Biochemist: The target is a DUF192 domain-containing protein from Alcaligenaceae, possibly just one domain of it.

Its sequence is: MGGHPVQAEYAATPEALREGLMHRTALAADAGMLFELGEPDIHCFWMKNTLIPLSIAFIGRDGRIVDIQDMQPRSLEPHCPTAPATQALEMNQGWFARAGVRAGDRVTR

The starting nanobody is: QLQLVESGGGLVQAGGSMRLSCAASRNIELVLVGWHRQAPGKQRELVAKIILSRIIYADSVKGRFTISRDNTKNTVYLQMNSLKVEDTAVYYCAASEDFPVYSYWGQGTQVTVSS

The two are predicted to dock like this:
């Protein structure tokens, strides 16, 4: 991610996508979760059962970040990308800013 | 389980209006509901989504289509105005209780716009 290594869990099944990082009480500094969302769409996320503050980067089909949003624990506020995405990456809140990662950056695995 | 039944499709002349309904088998107040459409030989594409107070439209329909929800009837509506031949497609209703992907799809309703 922008030249910064990430230790991401991978979610690709419907159950894994729904579970996400729910109920986690901590996440290591460079740990996160990569969501494989399938077809390009406006895939919304919320933090209903998520206990730690996260940031989400929505990733388009070209592998570039569409936008990055901060999400508050236990919130029902929907977070939807500004353009269609095929993947999303959740990290500890503030991680993208500290790593200098922004919209337009290419995500490499 | 959540069941979705679309209705209101049919034949309409270009420039006309049509209203689609998506009736849900239970309460949809905290459920994301979306309309998607698929024309022959094309990929299914977003038309509109509604969740709580958030509404999202595809650029191709902004200003012509309106999505709304009636929670007392467990129904989402798609009002389609100024219809174009390019709007001809099967329109599907879909629902997601658990973001970020849809878990339920309706069977679809055909909309045909003639010149």
């Amino acid at each position: 991610m922008g030249g910064h290594p990430v230790q991401a869990e991978y979610a690709a099944t419907p159950e894994a996508l729904r579970e996400g990082l729910m109920h986690r009480t901590a996440l290591a500094a460079d740990a996160g979760m990569l969501f494989e969302l399938g077809e390009p769409d406006i895939h919304c996320f919320w933090m209903k059962n998520t206990l730690i503050p996260l940031s989400i980067a929505f990733i388009g089909r070209d592998g570039r970040i569409v936008d990055i949003q901060d999400m508050q624990p236990r919130s029902l506020e929907p977070h939807c990308p500004t353009a269609p995405a095929t993947q999303a990456l959740e990290m500890n809140q503030g991680w993208f800013a500290r790593a200098g990662v922004r919209a337009g950056d290419r995500v490499t695995r | 389980q959540l069941q979705l039944v679309e209705s209101g499709g049919g034949l309409v002349q270009a420039g006309g209006s049509m209203r689609l309904s998506c009736a849900a088998s239970r309460n949809i107040e905290l459920v994301l509901v979306g309309w998607h459409r698929q024309a022959p030989g094309k990929q299914r594409e977003l038309v509109a989504k509604i969740i709580l107070s958030r509404i999202i439209y595809a650029d191709s329909v902004k200003g012509r289509f309106t999505i709304s929800r009636d929670n007392t009837k467990n129904t989402v509506y798609l009002q389609m105005n100024s219809l174009k031949v390019e709007d001809t497609a099967v329109y599907y209703c879909a629902a997601s209780e658990d973001f970020p992907v849809y878990s339920y799809w309706g069977q679809g309703t055909q909309v045909t716009v003639s010149s």

Where is the site?

Structural biologist: It spans the target's helical Pro14, Leu17 and Arg18, and loops including Leu37, Asp41 through Trp46, Pro78 and Cys80. The nanobody's CDR3 starts against Leu17, Arg18 and the stretch around Phe45, with CDR2 near Asp41, Ile42 and Pro78. All structures and binding effects here are computed, not measured. Numbering is sequential along each chain.

Biochemist: Is the effect of L30V+R54K on affinity positive, negative, or null?

Structural biologist: Positive, by prediction, so this candidate becomes the running best. Binder position 30 stops grazing target Trp46, and 54 gives up a salt bridge to target Glu77 and a hydrogen bond to Pro78's backbone. Binder Ile51 takes over target Cys44 and Cys80 from binder Leu32 and Ile56, while binder Asp98 gains a hydrogen bond to Trp46. That rearrangement may outweigh the losses.

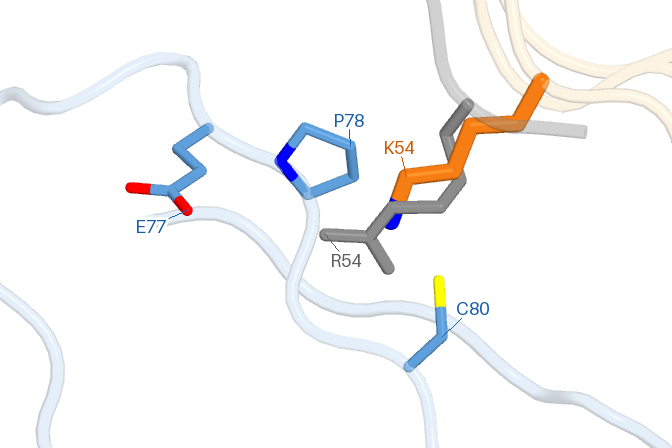
R54K near target Glu77, Pro78 and Cys80, with the old side chain gray, the new one orange and target residues blue. Only one of the repeated predictions is pictured each time, with dashes for its possible hydrogen bonds; the text goes by what most predictions agree on, which may be fewer bonds.

Biochemist: How does V101I+S103R fare against the running best?

Structural biologist: It is predicted to fare better, and both mutations carry forward. In CDR3, the larger Ile101 reaches target Pro14 and Arg18 as well as Leu17. Binder Arg103 trades serine's hydrogen bond to Arg18 for packing, despite the like charges, and binder Asp98 swaps its bond to target Trp46 for a salt bridge with Arg18. Fuller coverage of the helix may help, though neither mutation is isolated.

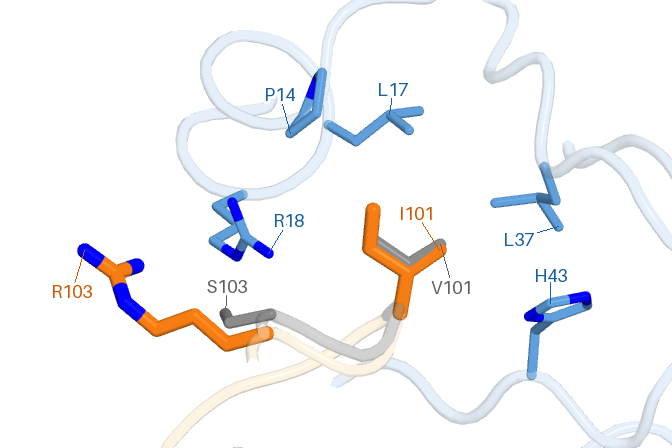
V101I+S103R near target Pro14, Leu17 and Arg18.

Biochemist: Is binding lost with V31Y?

Structural biologist: Yes, predicted binding declines sharply. Val31 in CDR1 rests against target Trp46, whereas tyrosine finds no lasting contact. Its ring is probably too bulky to sit there.

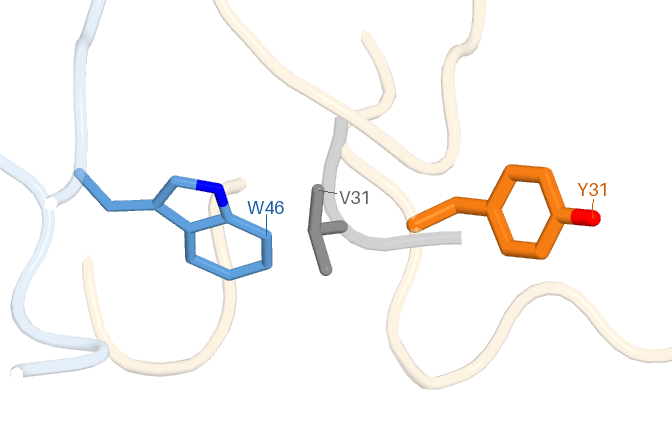
V31Y near target Trp46.

Biochemist: How would you describe the impact of F99L+P100L on binding?

Structural biologist: Strongly negative, the models suggest. Binder Leu99 keeps target Cys44, Phe45 and Trp46 but misses Pro78. Binder Leu100 touches target His43 and Phe45, but lacks proline's packing against Leu17 and Leu37 and its backbone hydrogen bond to His43. Framework Arg44 also loses its salt bridge to target Glu39. Proline's rigid ring may hold CDR3 in shape.

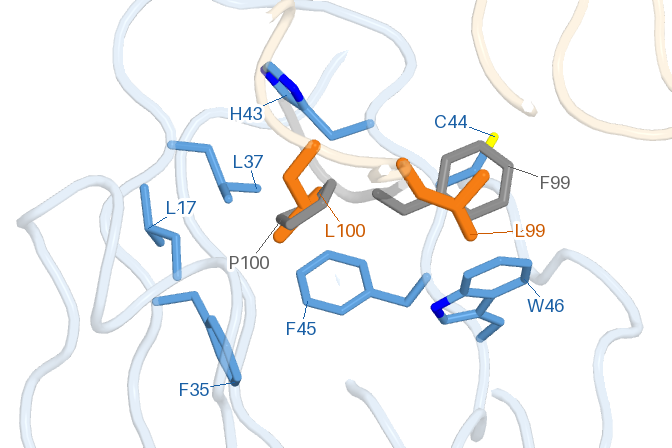
F99L+P100L near target Leu17, Leu37 and His43 through Trp46.

Biochemist: Is the effect of V30G+R103D positive, negative, or null?

Structural biologist: Strongly negative in prediction, with no reliable placement of the nanobody. Binder Val30 has no stable contact to lose, while Arg103 lies against target Arg18. Aspartate might seem a natural partner for Arg18, but its effect cannot be separated from any loosening of CDR1 by glycine.

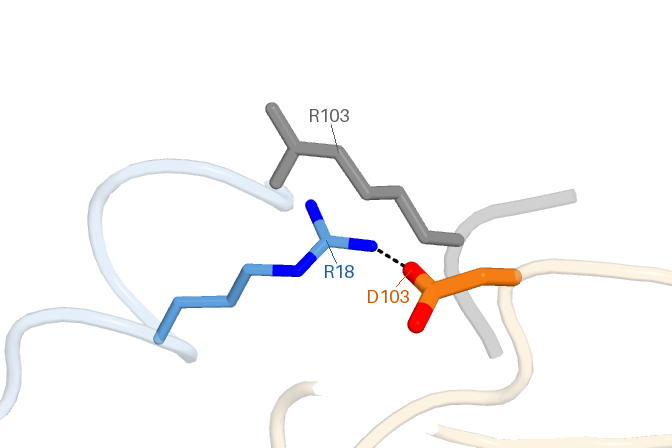
R103D near target Arg18.

Biochemist: How does R103W compare with the running best?

Structural biologist: It is predicted to fare far worse. The binder's tryptophan removes the like-charge pairing, keeps touching target Arg18 and adds Pro14 and Glu15. Those apparently favorable contacts don't explain the decline.

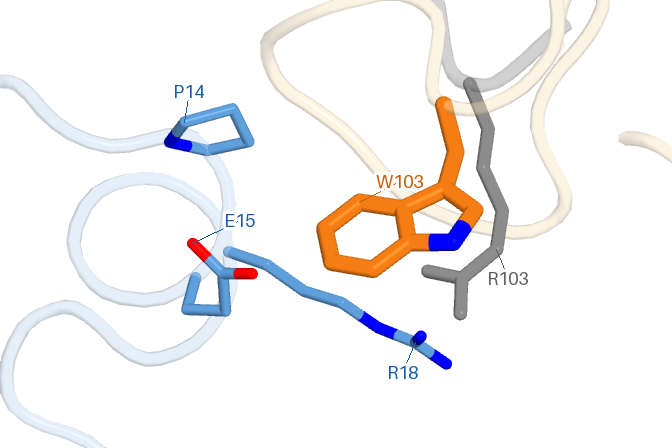
R103W near target Pro14, Glu15 and Arg18.

Biochemist: Is binding lost with Y102R?

Structural biologist: Yes, modelled binding falls steeply. Binder Tyr102 makes a backbone hydrogen bond to target Arg18, but with arginine no dependable complex emerges. Another positive charge near target Arg18 and binder Arg103 may be too much.

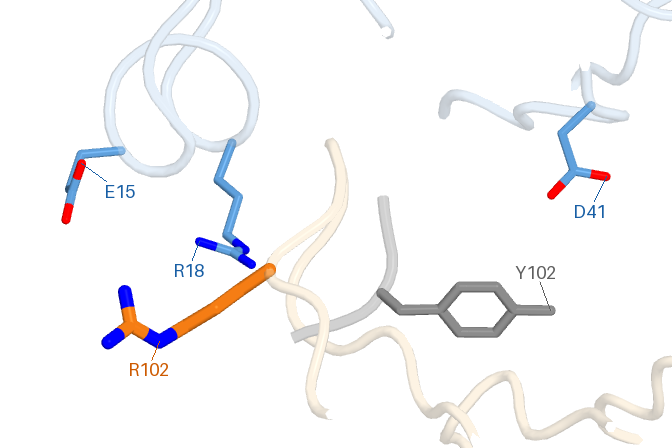
Y102R laid onto the earlier design's pose, near target Glu15, Arg18 and Asp41.

Biochemist: What is the impact of F99I?

Structural biologist: Negligible, by prediction, and the running best keeps Phe99. Isoleucine still covers target Cys44, Phe45 and Trp46, though not Pro78. Binder Asp98 loses its salt bridge, while binder Leu52 gains contact with Trp46. This hydrophobic patch apparently doesn't require an aromatic partner.

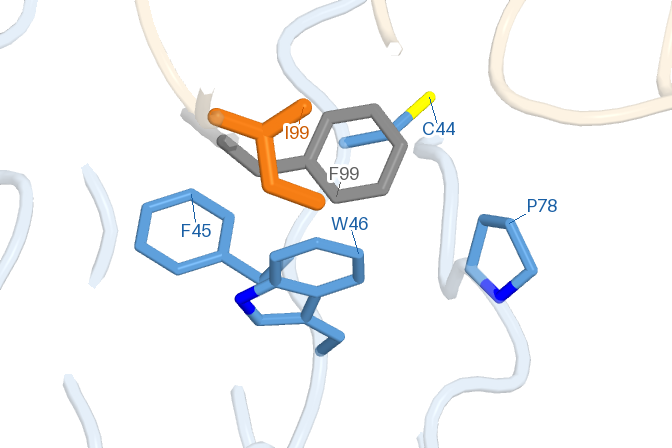
F99I near target Cys44, Phe45, Trp46 and Pro78.

Biochemist: Is P100F positive, negative, or null for affinity?

Structural biologist: Negative, by a large predicted margin. Binder Pro100 nestles among target Leu17, Leu37 and Phe45, whereas this candidate has no convincing bound position. Phenylalanine may overfill that space or alter the loop.

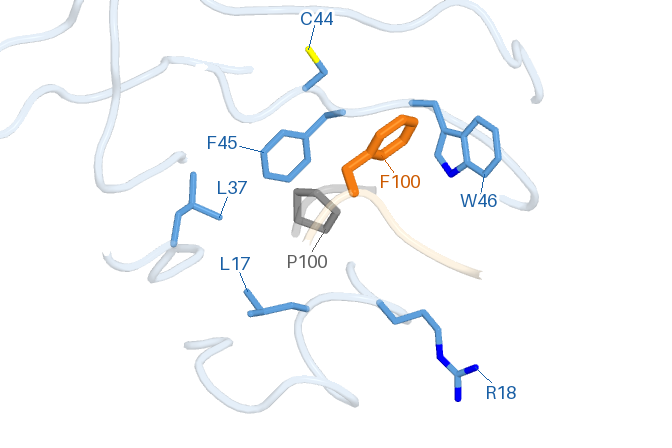
P100F near target Leu17, Leu37 and Phe45.

Biochemist: And how does P100Y fare?

Structural biologist: Far worse than the running best in the models, again with an uncertain placement. Tyrosine likewise replaces the compact ring beside target Phe45 with a large one and removes proline's backbone constraint, so the cause is plausibly the same.

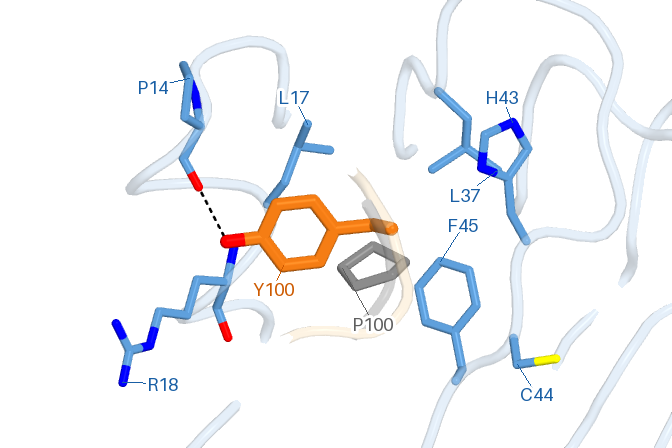
P100Y near target Leu17, Leu37, His43 and Phe45.

Biochemist: Is binding lost with D98W+I101Q?

Structural biologist: Yes, predicted binding declines. Binder Trp98 touches target Arg18 but cannot form a salt bridge. Binder Gln101 keeps target Leu17 and hydrogen-bonds to Leu37's backbone, yet leaves Pro14 and Arg18. Binder Pro100's bond to target His43 also goes. The new polar contact seems insufficient compensation.

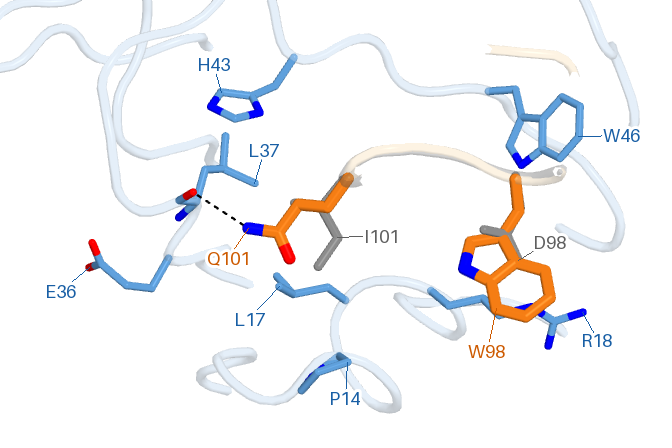
D98W+I101Q near target Pro14, Leu17, Arg18 and Leu37.

Biochemist: How would you describe the impact of I51V?

Structural biologist: Positive, the predictions suggest, and it joins the running best. This CDR2 residue stays against target Cys44 and exchanges Cys80 for Pro78. Valine is still branched and hydrophobic but one carbon smaller, which may fit these target loops better.

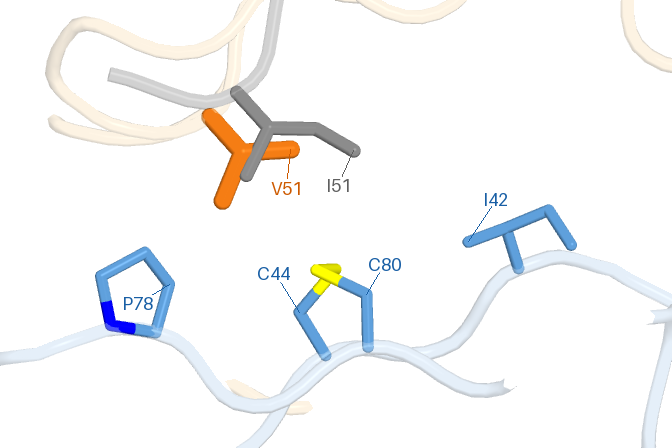
I51V near target Cys44, Pro78 and Cys80.

Biochemist: Is the effect of I101T positive, negative, or null?

Structural biologist: Negative, as computed. Binder Ile101 lies across target Pro14, Leu17 and Arg18, whereas threonine only brushes Leu17, Leu37 and His43. Binder Tyr102 also loses its backbone bond to Arg18. A smaller, polar side chain probably covers the helix poorly.

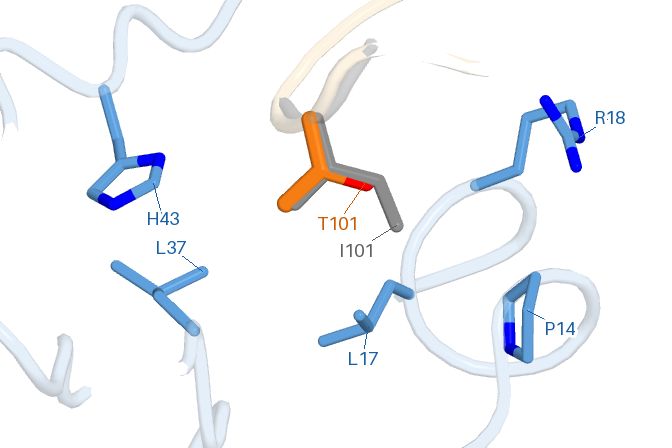
I101T near target Pro14, Leu17 and Arg18.

Biochemist: How does L52W+P100V fare?

Structural biologist: It is expected to bind far more weakly. Binder position 52 moves from target Pro78 to Trp46 and Leu76. Binder Val100 retains only target Phe45, and binder residues 101 to 103 lose packing or hydrogen bonding with target Arg18. That fits a shaping role for proline, although tryptophan may contribute.

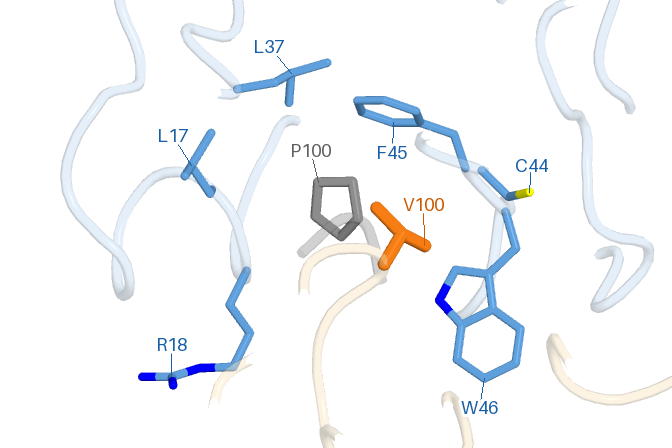
P100V near target Leu17, Arg18, Leu37 and Phe45.

Biochemist: Is binding lost with K54R?

Structural biologist: No, it's predicted to be preserved, and Lys54 stays in the running best. Lysine skims target Cys80, and arginine skims Pro78 and Cys80 without recovering its original salt bridge. Neither seems to contribute much here.

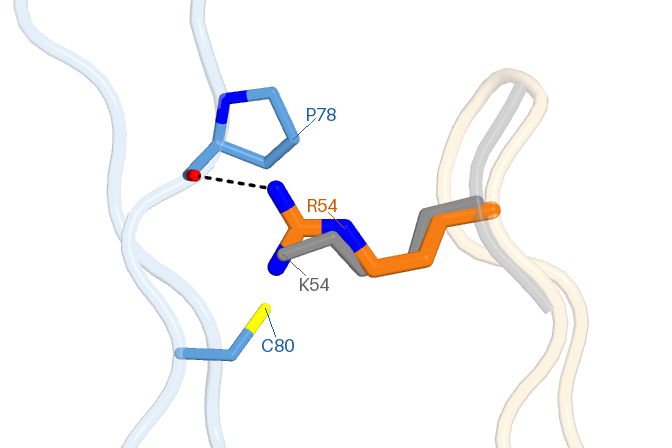
K54R near target Pro78 and Cys80.

Biochemist: What impact does D98P+F99H have?

Structural biologist: A strongly negative one in prediction, leaving no trustworthy binding arrangement. Proline removes the charge that pairs with target Arg18 and may distort CDR3, while histidine is a more polar partner for target Cys44, Phe45 and Trp46. Either could be responsible.

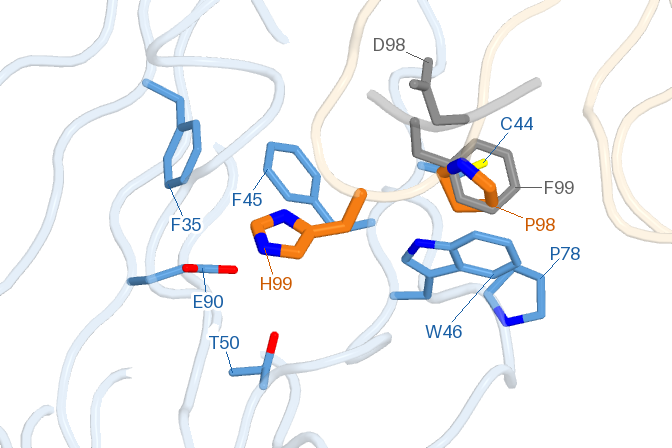
D98P+F99H near target Cys44, Phe45, Trp46 and Pro78.

Biochemist: Is V31I+K54P positive, negative, or null?

Structural biologist: Negative, by prediction. Binder Ile31 meets target Trp46 as valine does, Pro54 loses lysine's faint touch on target Cys80, and binder Tyr102's bond to target Arg18 disappears. Extra bulk in CDR1 or a constrained CDR2 might shift the fit.

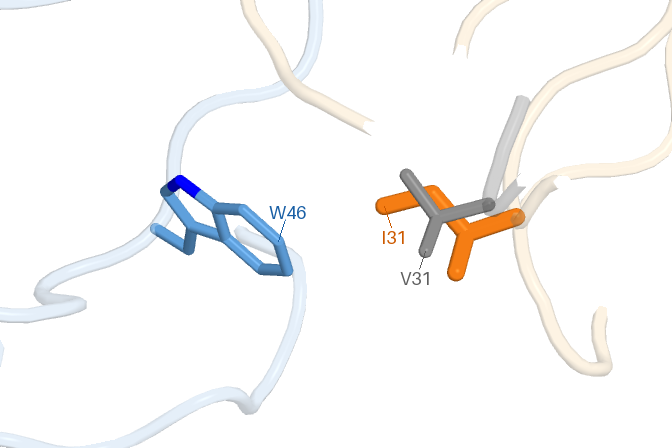
V31I near target Trp46.

Biochemist: How does K54A+D98L fare against the running best?

Structural biologist: Far worse, the models indicate. Binder Ala54 doesn't reach target Cys80. Binder Leu98 keeps contact with target Arg18, and binder Pro100 gains it, but the salt bridge is gone. That is a plausible cause, though unproven, since the mutations come together and F99I tolerates losing the bridge.

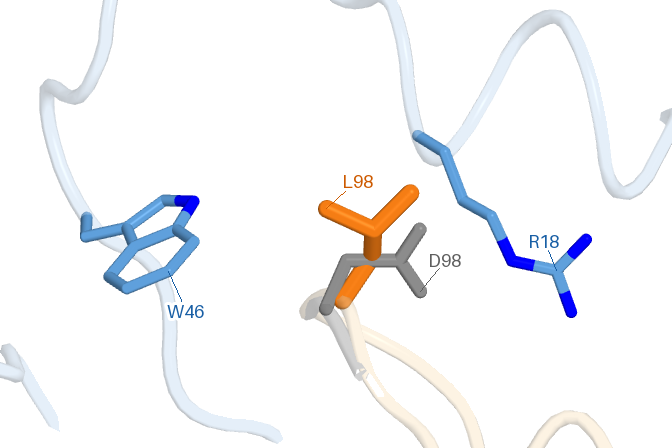
D98L near target Arg18 and Trp46.

Biochemist: Which candidate is best overall?

Structural biologist: The one carrying L30V+I51V+R54K+V101I+S103R, which has a confidently modelled interface and is predicted to bind far better than the start.

Its sequence is: QLQLVESGGGLVQAGGSMRLSCAASRNIEVVLVGWHRQAPGKQRELVAKIVLSKIIYADSVKGRFTISRDNTKNTVYLQMNSLKVEDTAVYYCAASEDFPIYRYWGQGTQVTVSS

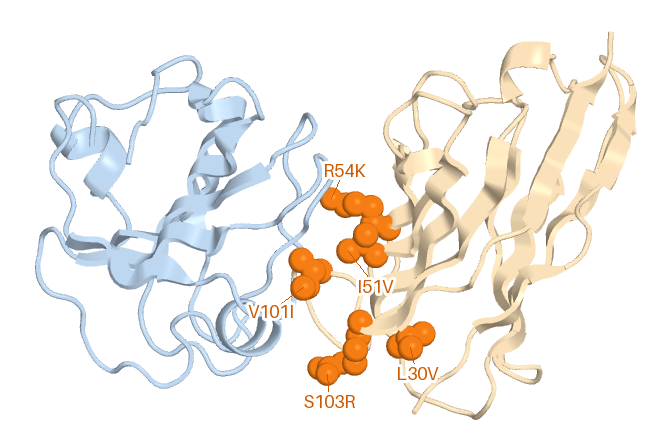
The whole final complex, with the target pale blue, the binder pale orange and side chains that differ from the start as orange spheres.

Biochemist: So what does this target want from a binder?

Structural biologist: The predictions favor a closely fitting CDR3: phenylalanine or isoleucine at 99 against target Cys44, Phe45 and Trp46, proline at 100 among target Leu17, Leu37 and Phe45, and hydrophobic isoleucine at 101 across the helix. Binder Asp98, Tyr102 and Arg103 surround target Arg18 with a salt bridge, a backbone hydrogen bond and packing.

Outside CDR3, they favor small hydrophobic residues, with binder Val31 on target Trp46 and binder Val51 on target Cys44 and Pro78. Binder Lys49 and Arg44 form salt bridges with target Asp41 and Glu39, though no mutation probes them, and binder position 54 accepts lysine or arginine.

They disfavor replacing the binder's Pro100, polar residues at 101, tyrosine at 31, arginine at 102 and tryptophan at 103. Replacing Asp98 also looks unfavorable, though that evidence comes only from paired mutations.